# Reading a minibinder interface on a Cryptosporangium polyketide cyclase family protein

The starting design is a 65-residue helical minibinder that lays its first helix across a largely hydrophobic patch on the target, a Cryptosporangium protein of the polyketide cyclase / dehydrase and lipid transport family. All structures and binding outcomes here are computed, not measured.

Target sequence: MPVLCATTLIHAPADVVFDLARDVREHTASLVHTAERVVPPGRVSGLLEEGDLVCFRARHFGLPLALDARVLRVDAPRSFTDEQVRGPFRSLRHDHVFVATGAGTLMTDRIVWESPLGVVGRLADEVAVRRQLLSILTARNTHLKRRAEVRASAP

Starting binder: DGDDDEENRRKLMRYVFTYLYLYQMLMELFPMAAAGEGDPAEVERKQRKTIKAMIKTEKKILKLL

Backbone model:
């Protein structure tokens, strides 16, 4: 099963980073280029809690994709996990881990997915799906880093 | 050659995400059929159309690999 892992150092306290990472509005603000939005019946704003549903709609390479995710666990401010319950993959799970350090917070994202393309799709996963997921994750994490560091420096 | 590689990568991205789109559509149709929801002939027609499109898309992906 393909795995994408990314780590970002954010110069802000873990509780600040954690709350921004699970804030639905911050997610949609970070991904403007895909026209991403959240729709009912999923949560459309606020901080994600265990059991919450989020229903994402976005365009990727002209294709209107839908992904509904459920928050499986929340262990504030250390981690939360969500997984696809409806969408374009056979399965997708996203673990979010936050480790407090002397310099701030080390935020690690781990995404594991199963593509419907099977064996033929292994190269396509490496070129297409991994590349797009990394692009999305980079945009999100750059946004979260900026927001968290500004908030941490505010009076 | 560099331009051809970039164009082929864009096509591959587009075809892979087309396949993912078709897959999510197909996965919506199977529960409807199992539950007997909607017009059975229309649901079956949509299933066949979607599967045909997925097969075509997979062939295009294979030509780029």

In the middle of that helix, binder Phe17 nestles among target His60, Phe61, Leu65, Ala128, Val129 and Gln132. Binder Tyr19, Leu20 and Tyr23 cover the target loops bearing Pro88 and Pro116, while binder Gln24 hydrogen-bonds to the backbone of a target strand. Near the binder's C-terminus, its Leu62 and Leu65 meet target Val120 and Leu123.

Every mutation below is in the binder, and each round is compared with its parent, the best design so far.

## Round 1

Tryptophan in place of Phe17, phenylalanine in place of Leu20 and tyrosine in place of Gln24 are predicted to make binding far weaker. The larger rings still find hydrophobic partners, but position 17 loses target His60 and Ala128, and position 24 gives up its hydrogen bonds to the backbone of target Pro64 and Ala66. Extra bulk seems a poor trade for that fit.

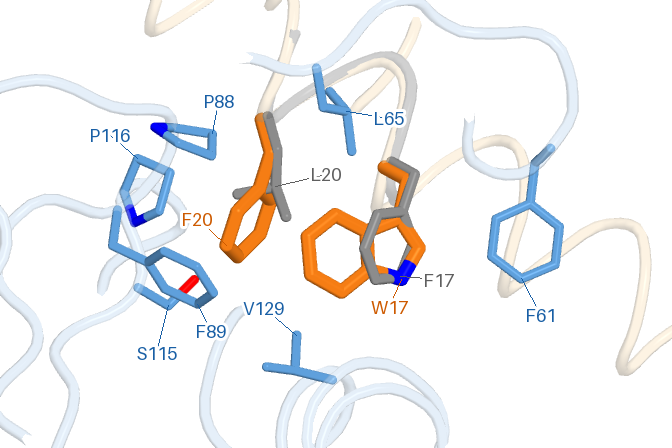
Tryptophan in place of Phe17 and phenylalanine in place of Leu20 near target Phe61 and Phe89, with old side chains gray, new ones orange and target residues blue. These views use one predicted model apiece and draw its polar contacts as dashes; a bond that most other predictions lack is treated as absent in the text.

## Round 2

With glutamine in place of Arg14 and leucine in place of Tyr19, modelled recognition of the target is poorer. Position 14 only grazes the target either way. Leucine keeps target Leu117 but misses Pro116, so I suspect the lost ring, since aromatic faces sit well against proline.

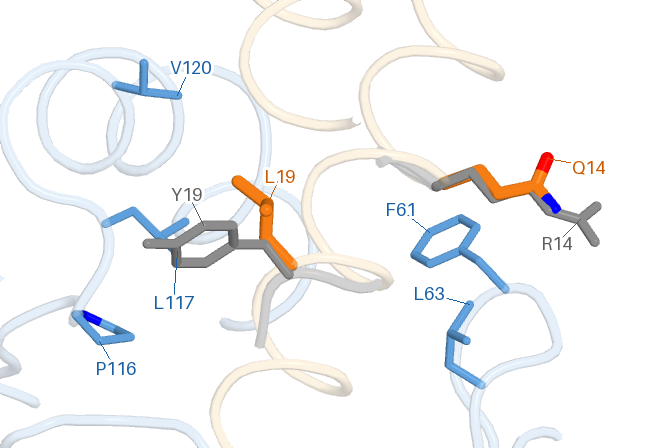
Leucine in place of Tyr19 and glutamine in place of Arg14, with target Phe61, Leu63, Pro116 and Leu117.

## Round 3

Arginine in place of Val16, glutamate in place of Leu20 and methionine in place of Leu62 are predicted to be sharply affinity-lowering. No reliable binding pose emerges. In the parent, Val16 touches target Leu117, Ala124 and Ala128, and Leu20 touches target Pro88, Phe89 and Pro116. Burying charges among such nonpolar neighbors is probably costly.

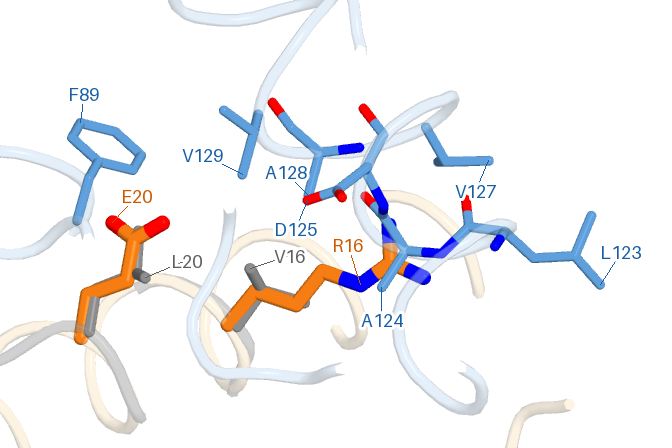
Glutamate in place of Leu20 and arginine in place of Val16, laid onto the parent's pose near target Phe89, Ala124 and Ala128.

## Round 4

I'd call isoleucine in place of Leu20, methionine in place of Tyr23 and alanine in place of Glu28 a heavy loser for predicted binding. The binder's placement becomes uncertain. These mutations reshape both side chains facing target Phe89 and remove a salt bridge to target Arg86, and any of that could contribute.

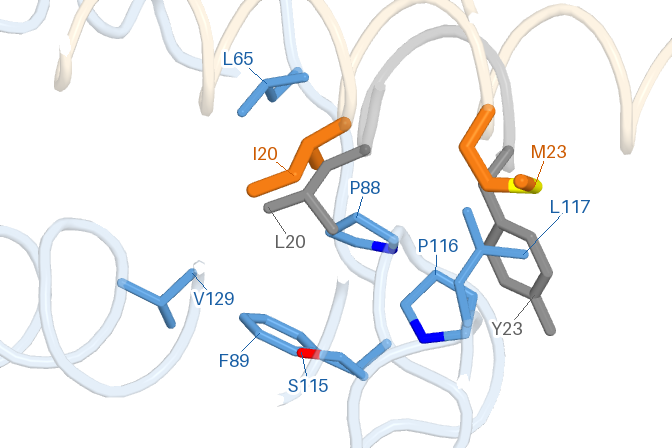
Isoleucine in place of Leu20 and methionine in place of Tyr23, with target Pro88, Phe89 and Pro116.

## Round 5

With alanine in place of Phe17 and phenylalanine in place of Tyr21, the binder is expected to hold on far more loosely than the parent. It has no convincing docked position. Position 21 sheds only a hydroxyl, whereas position 17 loses a whole ring from the center of the interface, making it the likelier cause.

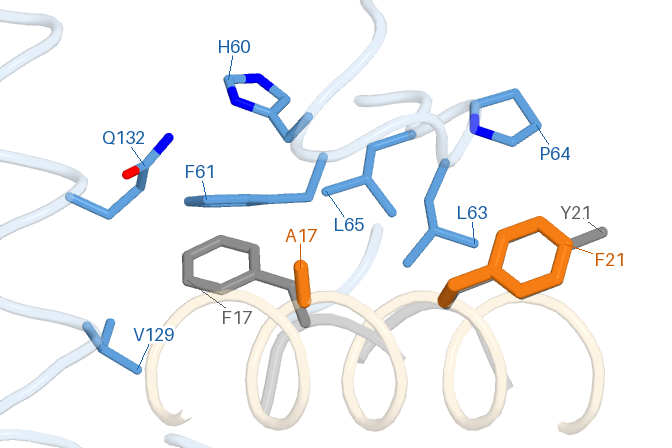
Alanine in place of Phe17 and phenylalanine in place of Tyr21, with target Phe61, Leu63 and Leu65.

## Round 6

The computed effect of aspartate in place of Arg9 and leucine in place of Tyr21 is neutral, so the parent stays. Aspartate turns a like-charge encounter with target Arg131 into a salt bridge, and leucine still covers target Leu63, Pro64 and Leu65. Binder Gln24, however, loses its hydrogen bond to target Pro64. Gains and losses may cancel, or each may be small.

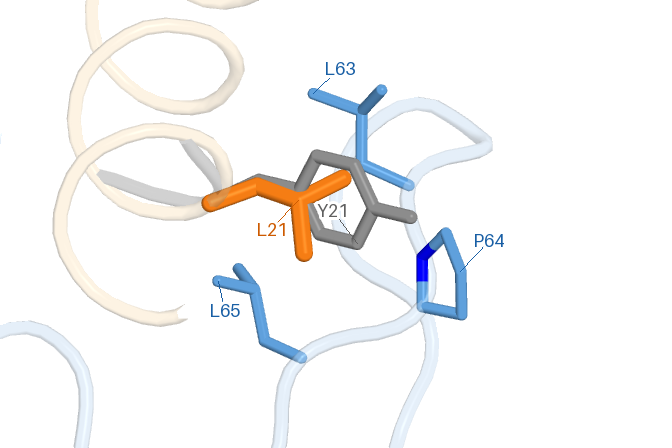
Leucine in place of Tyr21, with target Leu63, Pro64 and Leu65.

## Round 7

Phenylalanine in place of Leu12 and glutamate in place of Arg14 are predicted to leave the binder about equally potent, and neither is kept. The ring reaches beyond target Val127 to Ala124 and Ala128, while position 14 still just brushes the surface. More contact does not automatically improve a design.

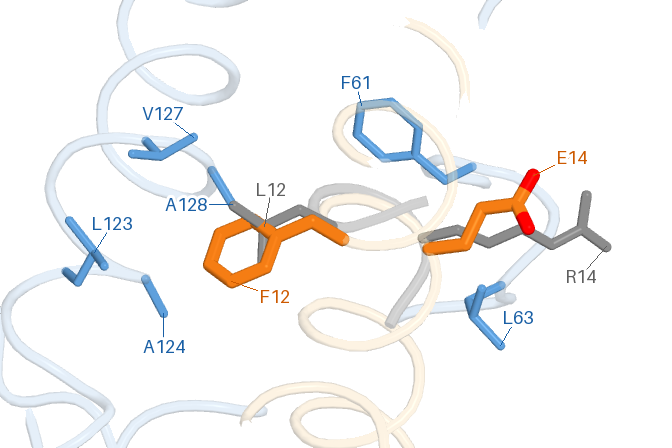
Phenylalanine in place of Leu12 and glutamate in place of Arg14, with target Phe61, Ala124, Val127 and Ala128.

## Round 8

With glutamate in place of Phe17 and valine in place of Thr18, predicted recognition is far poorer. The model cannot settle on a pose. Binder Thr18 hardly reaches target Leu63 in the parent, so the more plausible problem is a carboxylate in the mostly nonpolar pocket the phenyl ring fills.

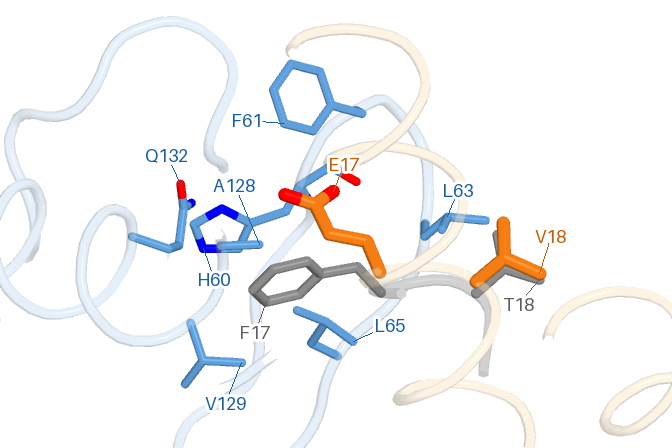
Glutamate in place of Phe17 and valine in place of Thr18, with target His60, Phe61, Leu63 and Val129.

## Round 9

Tyrosine in place of Phe17, tryptophan in place of Leu20 and glutamine in place of Glu28 are computed to be strongly affinity-lowering. Without a trustworthy pose, I can only infer that larger side chains crowd the surface around target Leu65 and Phe89. Glutamine also lacks the charge to pair with target Arg86.

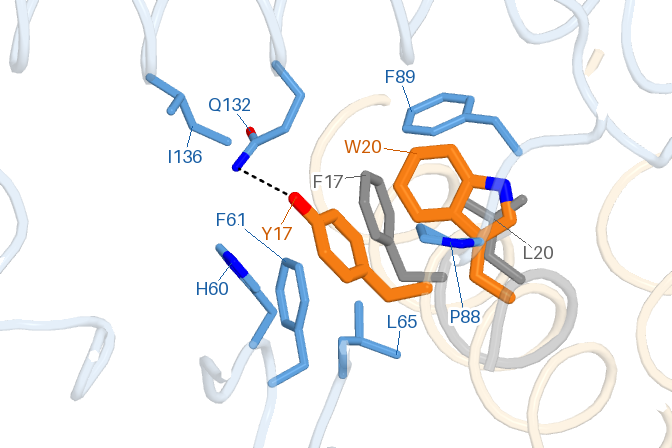
Tyrosine in place of Phe17 and tryptophan in place of Leu20, with target Phe61, Leu65 and Phe89.

## Round 10

I'd rate histidine in place of Leu12, tyrosine in place of Phe17 and serine in place of Thr18 a big predicted loss. Again the placement is unreliable. Tyrosine at 17 is shared with the previous round, suggesting that even an added hydroxyl is unwelcome, though a polar histidine beside target Val127 could also hurt.

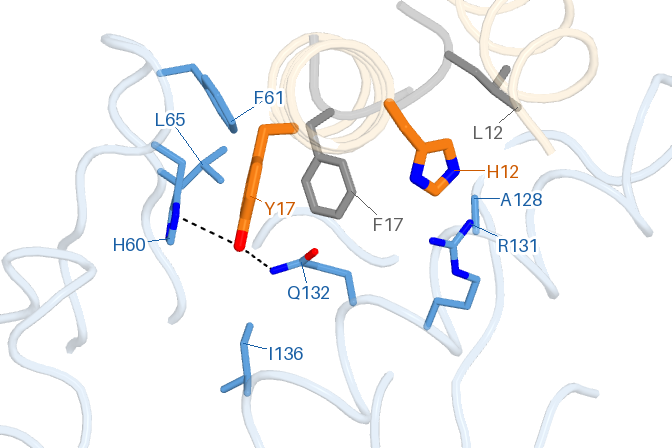
Tyrosine in place of Phe17 and histidine in place of Leu12, with target His60, Ala128, Arg131 and Gln132.

## Round 11

With lysine in place of both Arg9 and Arg14, the binder is modelled to hold on about as tightly as the parent, which is retained. Binder Lys9 makes only glancing contact with target Arg131. Binder Lys14 hydrogen-bonds to the backbone of target Phe61 and leans on target Leu63, but these peripheral gains apparently add little.

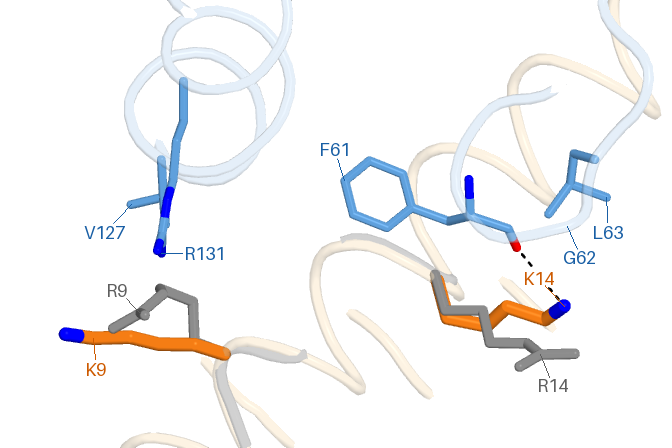
Lysine in place of Arg14 and Arg9, with target Phe61, Leu63 and Arg131.

## Round 12

The predicted effect of leucine in place of Tyr21, arginine in place of Glu58 and valine in place of binder Leu65 is severely detrimental. Arginine finds no stable partner, and the shorter valine lets go of target Leu123. Binder Leu21 misses target Pro64, and binder Gln24 loses its hydrogen bond there. Because Leu21 is tolerated in round 6, I lean toward blaming the C-terminal mutations or the combination.

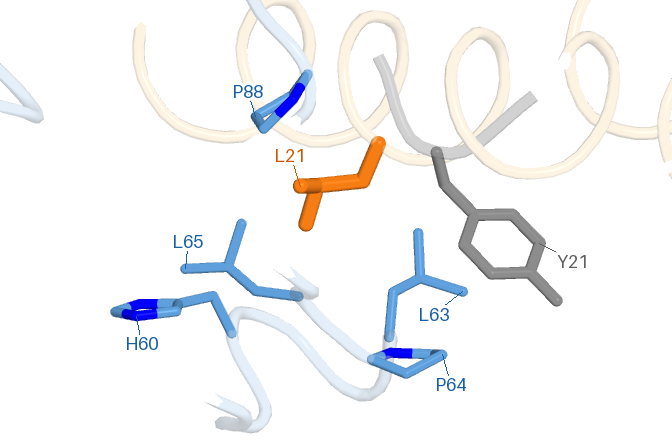
Leucine in place of Tyr21, with target His60, Leu63, Pro64 and Leu65.

## Round 13

Tyrosine in place of Thr18, methionine in place of Tyr19 and tyrosine in place of Glu58 are expected to render the binder less potent. Both new tyrosines gain contacts: position 18 with target Leu63, and position 58 with target Val120 and Leu117, including a backbone hydrogen bond to the latter. But methionine loses target Pro116, as leucine does in round 2, which may outweigh those gains.

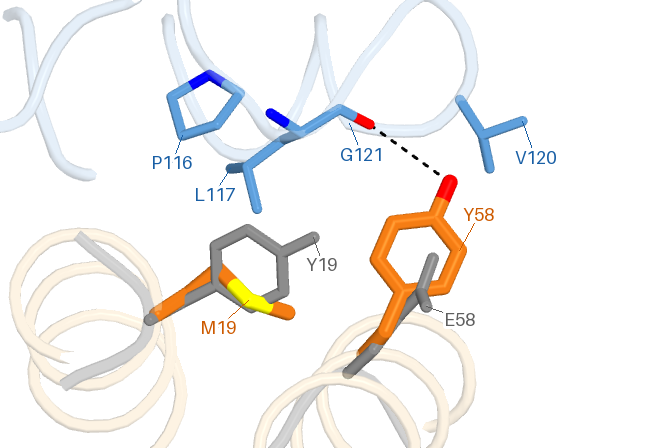
Methionine in place of Tyr19 and tyrosine in place of Glu58, with target Pro116, Leu117 and Val120.

## Round 14

With serine in place of Phe17 and phenylalanine in place of Tyr19, computed recognition is much poorer. No dependable complex is modelled. Position 19 keeps its ring, so the small, polar serine is the main suspect, since it cannot fill the pocket beside target Phe61.

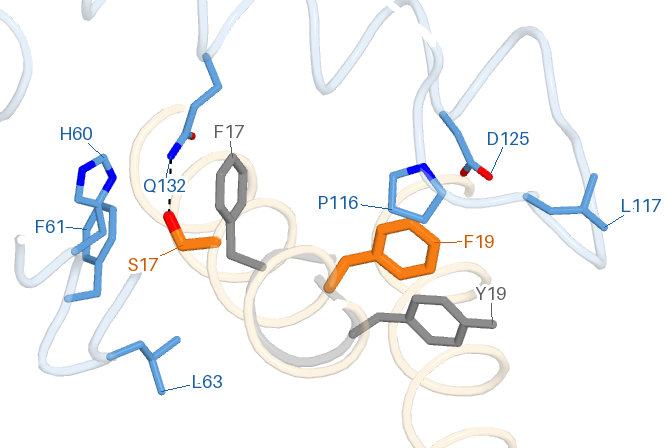
Serine in place of Phe17 and phenylalanine in place of Tyr19, with target His60, Phe61, Pro116 and Leu117.

## Round 15

Arginine in place of Pro31 and tyrosine in place of Glu58 are predicted to be affinity-enhancing, and this variant becomes the parent. Where glutamate only skims target Val120, tyrosine rests against target Leu117 and hydrogen-bonds to the backbone of target Leu117 and Gly121, this time with binder Tyr19 intact.

Removing proline may also steady the first helix, although the arginine lands near the like charge of target Arg86 and binder Leu20 loses target Pro88. The tyrosine offers the most visible explanation, but neither mutation is tested alone.

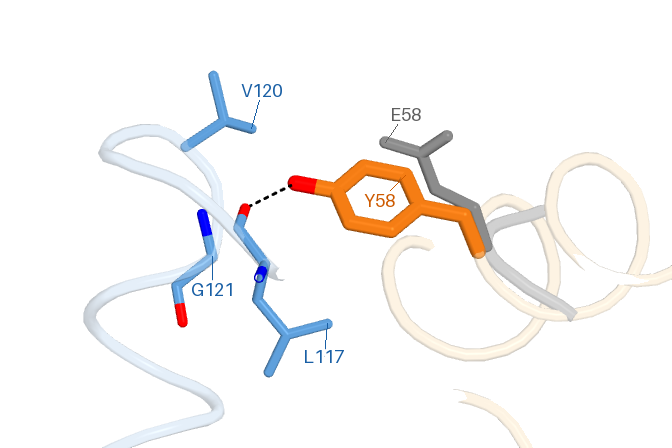
Tyrosine in place of Glu58, with target Leu117, Val120 and Gly121.

## Round 16

I'd call glutamate in place of Tyr23, arginine in place of Glu28 and threonine in place of Tyr58 a major loser for modelled binding. The pose is unresolved, but the parent's contacts suggest why. A charge replaces the ring against target Pro88, Phe89 and Pro116, the partner of target Arg86 turns positive, and threonine is probably too short to reach the backbone of target Leu117 and Gly121.

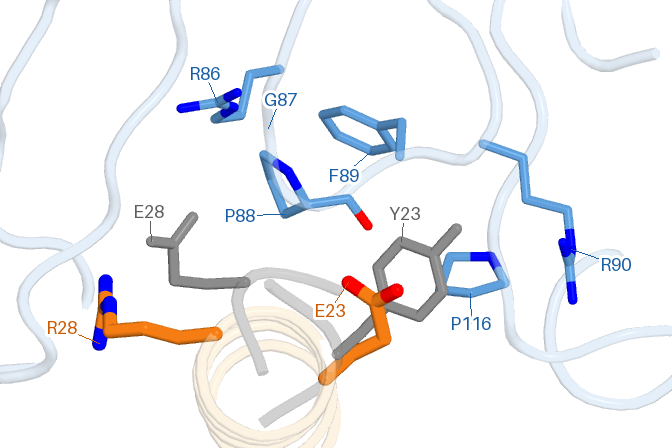
Glutamate in place of Tyr23 and arginine in place of Glu28, with target Arg86, Pro88, Phe89 and Pro116.

## Round 17

With leucine in place of Arg9, lysine in place of Phe30 and arginine in place of Glu44, the binder is predicted to hold on more tightly than the parent, and all three are kept. Leucine removes a positive charge beside target Arg131 while scarcely touching it or target Val127. Positions 30 and 44 have no lasting target contact before or after. Charge relief might help, but it brings no net gain in round 6, so the contacts do not fully explain this result.

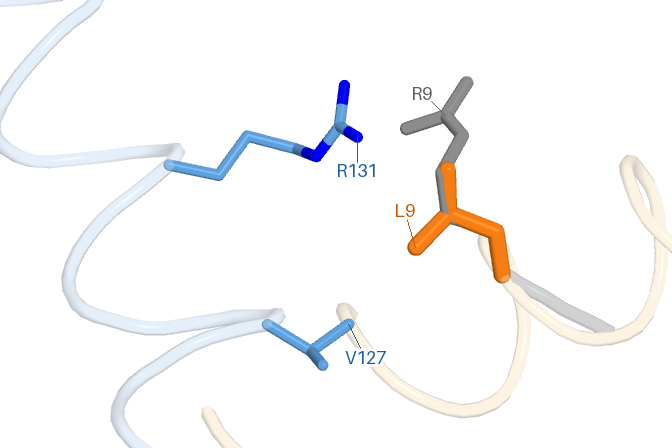
Leucine in place of Arg9, with target Val127 and Arg131.

## The resulting design and what the target wants

The round 17 variant is the best overall, with a confidently modelled interface and far better predicted binding than the start. It carries Arg31 and Tyr58 from round 15, plus Leu9, Lys30 and Arg44.

Final binder: DGDDDEENLRKLMRYVFTYLYLYQMLMELKRMAAAGEGDPAEVRRKQRKTIKAMIKTYKKILKLL

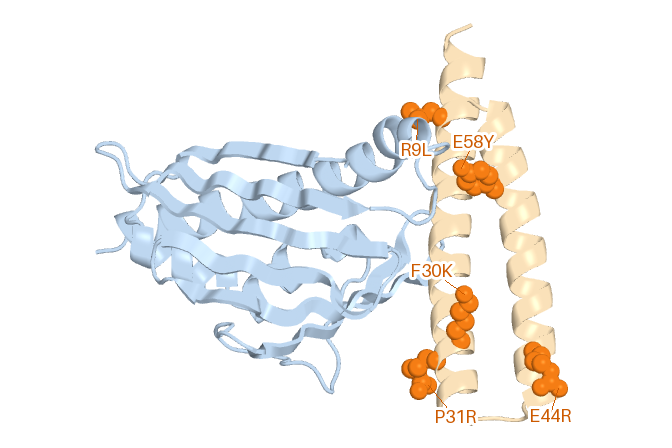
The whole final complex, with the target pale blue, the binder pale orange and side chains that differ from the start as orange spheres.

The predictions favor preserving the first helix's hydrophobic face, especially binder Phe17 against target His60, Phe61, Leu65 and Gln132, and binder Leu20 against target Phe89 and Pro116. Every variant altering either fares far worse, though always alongside other mutations. Binder Met13 and Val16 extend this face, and binder Tyr19 and Tyr23 supply the rings that target Pro116 appears to prefer. Binder positions 12 and 21 seem more accepting of other hydrophobic side chains.

Around that core, the favored design hydrogen-bonds to target backbone through its Gln24 and Tyr58, keeps its C-terminal leucine against target Leu123, and puts an uncharged residue beside target Arg131. The predictions argue against charging or resizing the core, removing the ring at binder position 19, and giving up central contacts to gain new ones at the rim.